Side-chain replacements in a minibinder against CutA

The target was CutA, the divalent-cation tolerance protein of a Marinimicrobia bacterium.

Target sequence: MTIVSYILLQSTTDSLSIAKNLSKKLVDKKLSPCVHIIHSPNTYYKWEGETISTKEYIILIKTNNLNKEKIISLLNKEHNYNNPEILSRSFTIESKDYIKWFDKELNE

Starting binder, an 85-residue minibinder: NHSNASPENQPIIDVLEREIKELTVPLYARFEARHTAKKLLAAAEGDGDAVGAAKYEREIATLDREIQAIHRMQDAKYEIIEMLQ

The site joined two stretches of the target: one from Asp14 to Lys25, running from a loop into a helix, and one from Asn76 to Asn82, running from a helix into a loop. The binder's first helix lay mainly against the latter, and its second helix mainly against the former. All structures and outcomes here were computed, with each verdict coming from a prediction of the interface rather than an experiment. Each variant was made from, and compared with, the best design so far, called the incumbent.

1. Replacing binder Asp64 with Asn was favored by the calculation. The aspartate, on the second helix, had made no lasting contact with the target, whereas the asparagine lay against target Asn82 and hydrogen-bonded to it. An amide can both donate and accept hydrogen bonds, which probably suited this neutral polar partner. The variant became the incumbent.

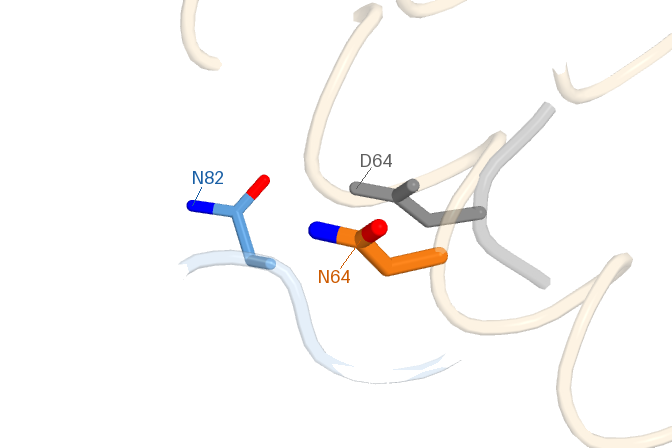
Asp64 to Asn beside target Asn82, with the old side chain gray, the new one orange and the target's residues blue. These views use one predicted model apiece and draw its polar contacts as dashes; the description keeps to bonds found in a majority of the models.

2. Changing Leu27 to Val, on the binder's first helix, was predicted to diminish binding greatly. The leucine had only grazed target Ile18 and Asn21, yet with valine the complex could not be modelled reliably. Such light contacts do not explain so large a loss, though valine's weaker preference for helices may have contributed. Leu27 stayed.

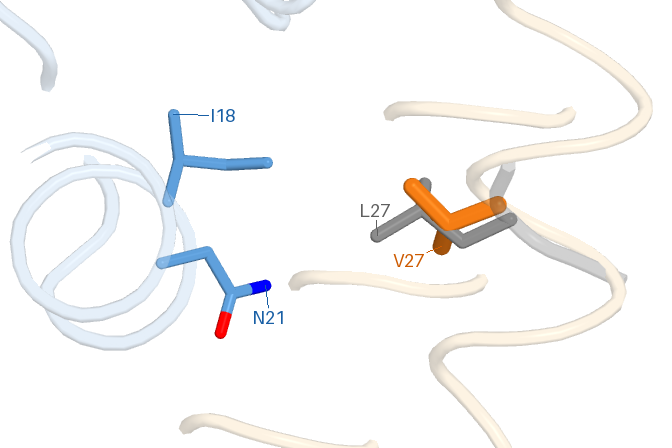
Leu27 to Val, shown with target Ile18 and Asn21.

3. The variant with binder Tyr28 changed to Val ranked lower. The tyrosine ring had rested against target Glu78, while valine managed only a faint contact with target Lys25. The shorter side chain apparently could not span the gap from the first helix, and the incumbent was retained.

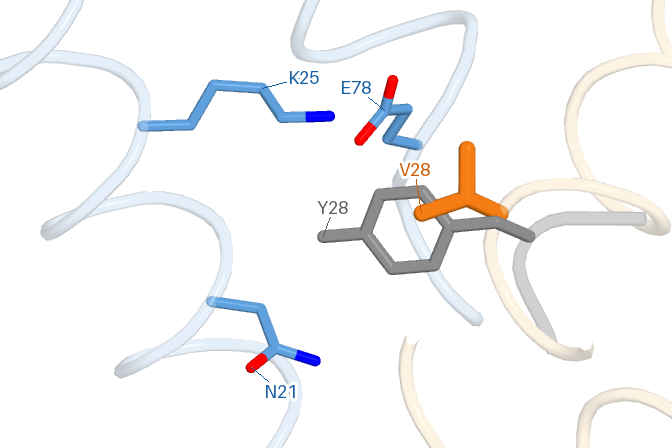
Tyr28 to Val, with target Asn21, Lys25 and Glu78.

4. With binder His35 changed to Phe and Gln74 to Met, computed binding went up. Phenylalanine lay against target Lys77, as histidine had, and its nonpolar ring may have better suited the hydrocarbon part of the lysine. Methionine stayed against target Ser17 but gave up the glutamine's hydrogen bond to it. Neither replacement could be credited alone, and both were carried forward.

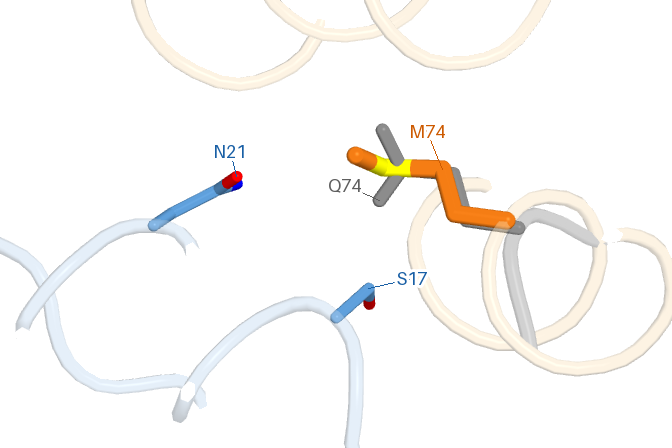
Gln74 to Met near target Ser17 and Asn21.

5. Replacing binder His71 with Ala was predicted to boost binding. The histidine had hydrogen-bonded to target Ser15 and Asn80 and pressed against them and Ile18. Alanine kept only the contact with Ile18, while binder Gln68 gained a hydrogen bond to Asn80. A smaller side chain may have let the second helix settle more comfortably, showing that a residue rich in contacts can still be worth replacing. Ala71 joined the incumbent.

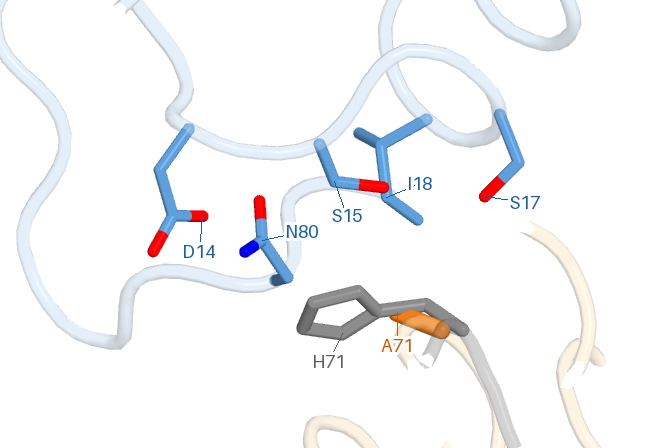
His71 to Ala among target Asp14, Ser15, Ser17, Ile18 and Asn80.

6. Changing binder Ala71 to Ser left the ranking essentially unchanged. Serine sat against target Ile18 as alanine had, and its hydroxyl added no hydrogen bond to the target. Binder Leu27 lost its own contact with Ile18, at no evident net cost. Small size seemed to matter more here than polarity, and alanine was kept.

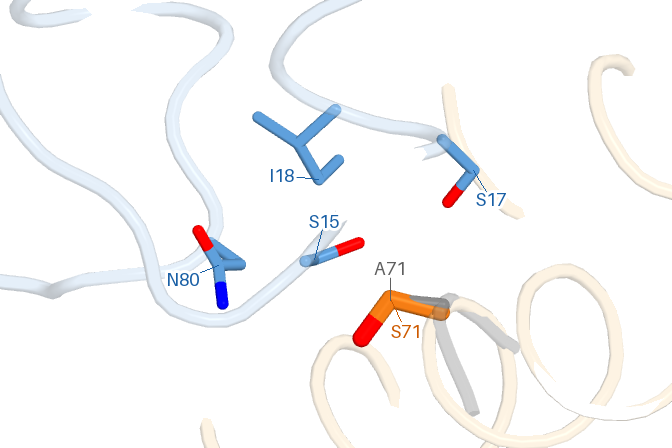
Ala71 to Ser, with target Ser15, Ser17, Ile18 and Asn80.

7. The binder replacements Leu27 to Trp and Arg34 to Lys were together strongly disfavored by the calculation. Where leucine had met target Ile18, tryptophan also reached Ser17 and Asn21, and binder Tyr28 gained a hydrogen bond to Asn21. Lysine, however, lost the arginine's hydrogen bond to the backbone of target His79 and only skimmed that loop. Binder Lys38 and Asn64 also lost their bonds to target Asn82. The bulky ring may have shifted the binder, or lysine may have held the loop poorly; both replacements were discarded.

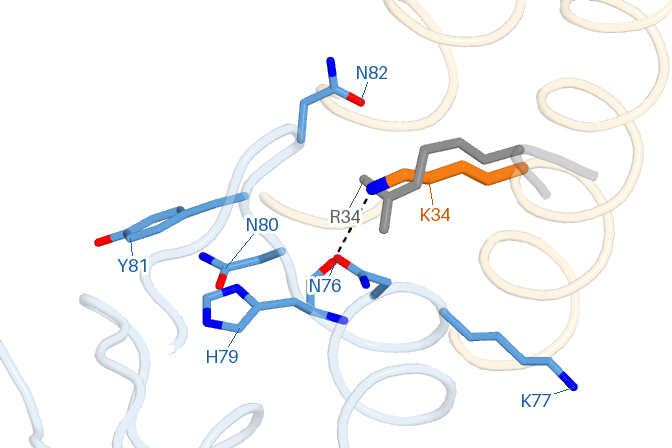
Arg34 to Lys beside target Asn76, Lys77, His79, Asn80, Tyr81 and Asn82.

8. Computed binding went down sharply when binder Tyr28 became Ile and Asp75 became Asn. The tyrosine had made only light contacts in the incumbent, but the aspartate had hydrogen-bonded to target Ser15 and Ser17 and to the backbone of Leu16 and Ser17. The variant docked differently, with Ile28 against target Phe91 and Asn75 against Ile58 and bonded to Gln10. A carboxylate suits the exposed backbone NH groups at the start of a helix, so losing the charge plausibly released that anchor, though the change at 28 may have contributed. Neither was kept.

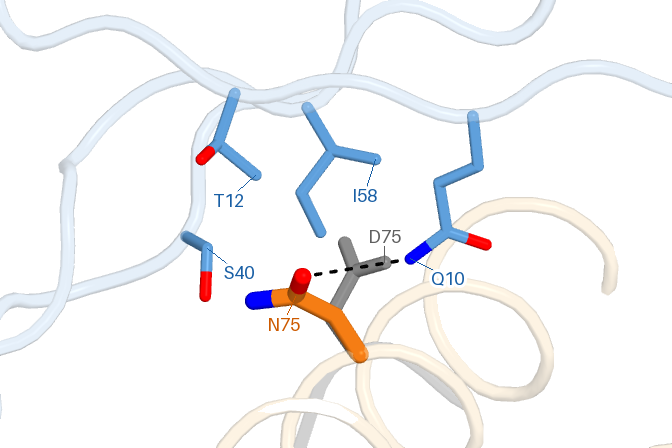
Asp75 to Asn, with the old binder laid onto the new pose and target Gln10, Thr12, Ser40 and Ile58 drawn.

9. A variant combining binder Asp75 to Arg with Glu79 to Lys ranked far lower. No dependable arrangement of the complex emerged. The glutamate had merely brushed target Lys55, so the likelier cause was placing a long, positive hydrogen-bond donor where aspartate had accepted bonds from the target. Repulsion between the new lysine and Lys55 could also have played a part. The incumbent stood.

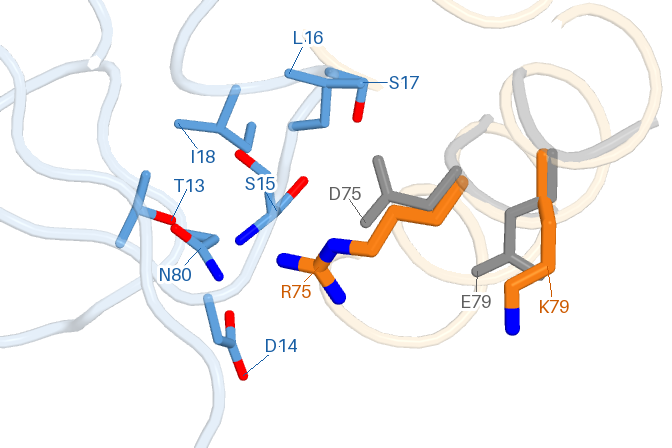
Asp75 to Arg and Glu79 to Lys, with the variant laid onto the earlier design's pose and target Thr13 through Ile18 and Asn80 drawn.

10. Changing binder Phe31 to Tyr and Ile67 to Ser was predicted to diminish binding severely. The phenylalanine had nestled against target Lys77, Glu78 and His79, and the isoleucine against Asn80. The variant's placement was too uncertain for new contacts to be read. Both changes put a hydroxyl where a nonpolar side chain had covered the target, which may have been costly, but their effects could not be separated. Both were dropped.

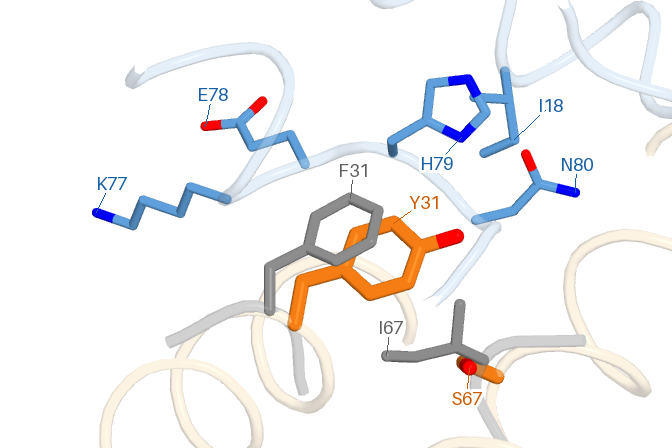
Phe31 to Tyr and Ile67 to Ser, with target Ile18, Lys77, Glu78, His79 and Asn80.

11. The calculation favored replacing binder Gln68 with Asn and Met74 with Ser. The shorter amide preserved the hydrogen bond to target Asn80, while serine only grazed target Ser17, against which methionine had rested. Elsewhere, the backbone of binder Ala71 gained a hydrogen bond to Ser17, and binder Tyr78 came against target Leu16. Shorter side chains may have let the second helix approach more closely, although the share of each was unknown. This variant became the incumbent.

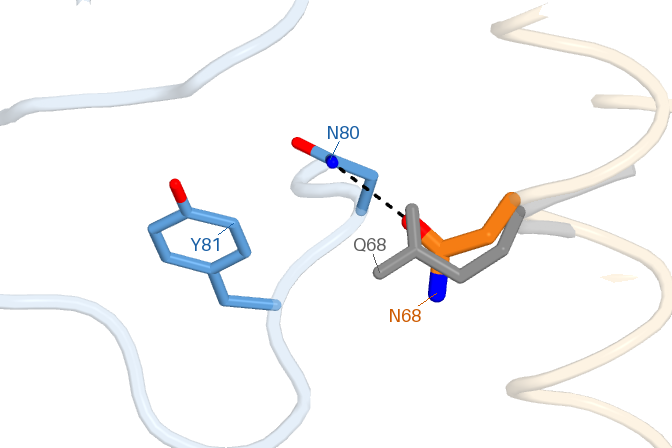
Gln68 to Asn beside target Asn80 and Tyr81.

12. When binder Arg34 was changed to Met, computed binding went down. The arginine had hydrogen-bonded to the backbone of target Lys77 and His79, which methionine could not do; it made only a glancing contact with target Asn82. Binder Phe31 lost touch with Lys77, and binder Lys38 lost its bonds to Asn82. New bonds from binder Asn64 and Asn68 to the backbone of target Asn80 did not compensate. As lysine had also failed to keep the arginine's bonding, the loop seemed to prefer a broad guanidinium donor. Arg34 was retained.

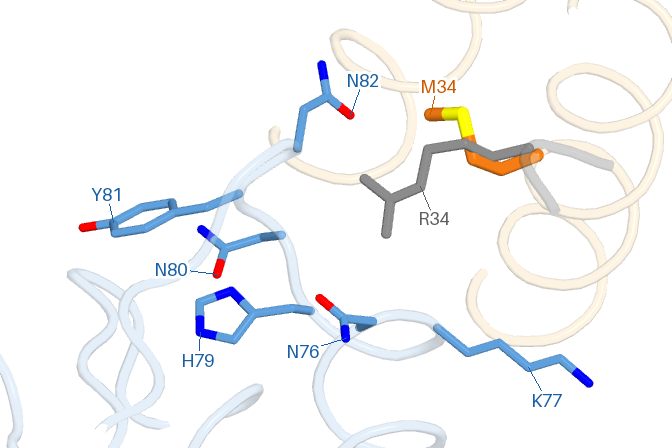
Arg34 to Met, with target Asn76, Lys77, His79, Asn80, Tyr81 and Asn82.

13. Binder Phe31 to Asp together with Ala71 to Glu was heavily disfavored by the calculation. It yielded no trustworthy model of the complex. Aspartate removed the ring that had covered target Lys77 to His79 and may have brought negative charge near Glu78. Glutamate put a larger, charged group where alanine had fitted against target Ile18. Either could account for the loss, and neither was adopted.

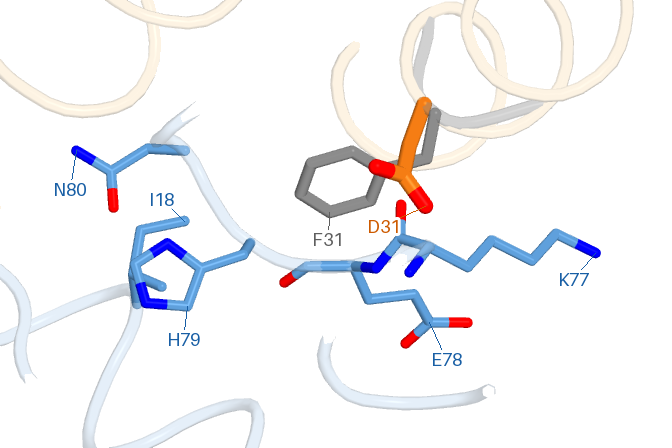
Phe31 to Asp, with the variant laid onto the earlier design's pose and target Ile18, Lys77, Glu78, His79 and Asn80 drawn.

14. With binder Phe31 changed to Lys and Tyr78 to His, the design ranked much lower. Again the binder could not be placed with any certainty. Lysine lacked the flat face that phenylalanine had offered target Lys77, Glu78 and His79. Histidine was smaller and more polar than the tyrosine that had lain along target Leu16, Ser17 and Lys20. Both helices probably lost nonpolar contact at once, and the incumbent remained.

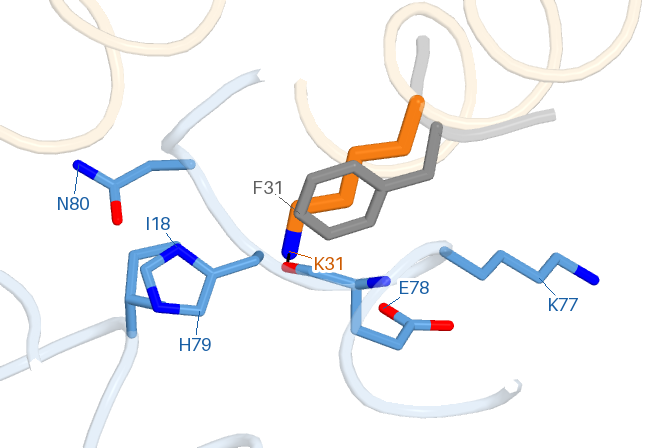
Phe31 to Lys near target Ile18, Lys77, Glu78, His79 and Asn80.

15. Replacing binder Asp75 with Ala was predicted to diminish binding markedly. Alanine barely reached target Ser15 and Ser17, and all the aspartate's hydrogen bonds to those serines and the neighboring backbone disappeared. This single change isolated the position's importance and supported the inference that the carboxylate anchored the start of the target helix. Asp75 stayed.

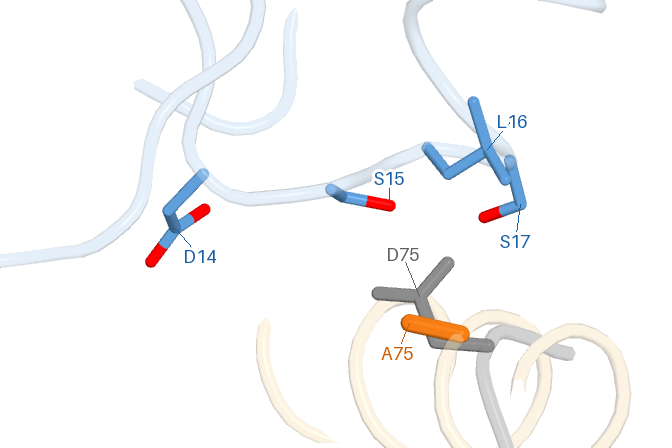
Asp75 to Ala beside target Asp14, Ser15, Leu16 and Ser17.

16. Computed binding went down steeply with binder Phe31 changed to Val and Glu79 to Leu. Valine still met target Lys77 and Glu78 but no longer reached His79, and leucine lost the glutamate's faint contact with target Lys55. Hydrogen bonds from binder Lys38 and Asn64 to target Asn82 also vanished. Nonpolar character alone seemed insufficient at 31, though the second replacement left that in some doubt. The variant was set aside.

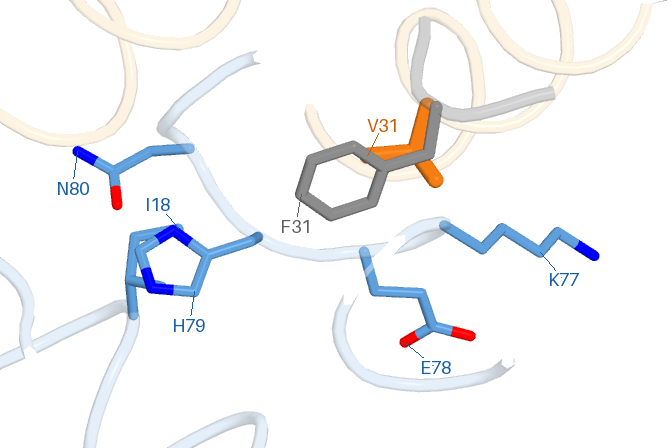
Phe31 to Val, with target Ile18, Lys77, Glu78, His79 and Asn80.

The best design overall was variant 11, which ranked far higher than the start and had a confidently predicted interface. It carried His35 to Phe, Asp64 to Asn, Gln68 to Asn, His71 to Ala and Gln74 to Ser.

Final binder: NHSNASPENQPIIDVLEREIKELTVPLYARFEARFTAKKLLAAAEGDGDAVGAAKYEREIATLNREINAIARMSDAKYEIIEMLQ

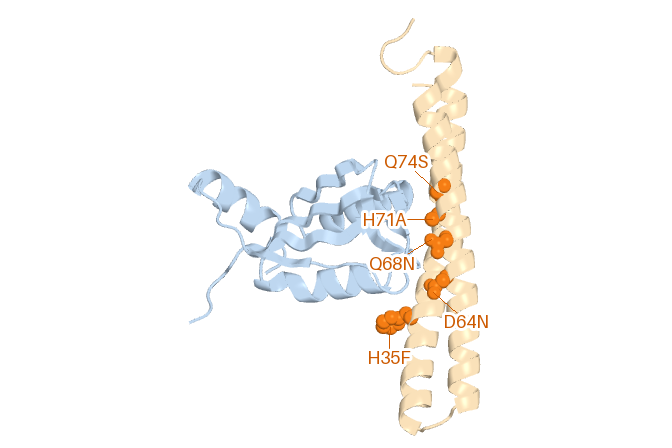
The whole final complex, with the target pale blue, the binder pale orange and the side chains that differ from the start as orange spheres.

At the start of the target helix, the predictions favored a carboxylate at binder position 75, bonded to target Ser15, Ser17 and the adjacent backbone. They also favored a small residue at binder 71, alanine or serine, against target Ile18. Binder Leu27 contacted that same isoleucine, and binder Tyr78 covered target Leu16, Ser17 and Lys20.

Along the other stretch, the predictions favored binder Phe31 against target Lys77 to His79, although every alternative there came with a second change. They preferred arginine at binder 34 for bonding to the target backbone, and a neutral amide at binder 64 for target Asn82. Target Lys77 also met binder Phe35 and formed a salt bridge with binder Glu32, while binder Ile67 and Asn68 engaged target Asn80 and binder Lys38 bonded to Asn82.

The calculations argued against removing the binder's carboxylate at 75 or guanidinium at 34, shrinking 27 or 28 to valine, putting bulk at 71, or giving up phenylalanine at 31.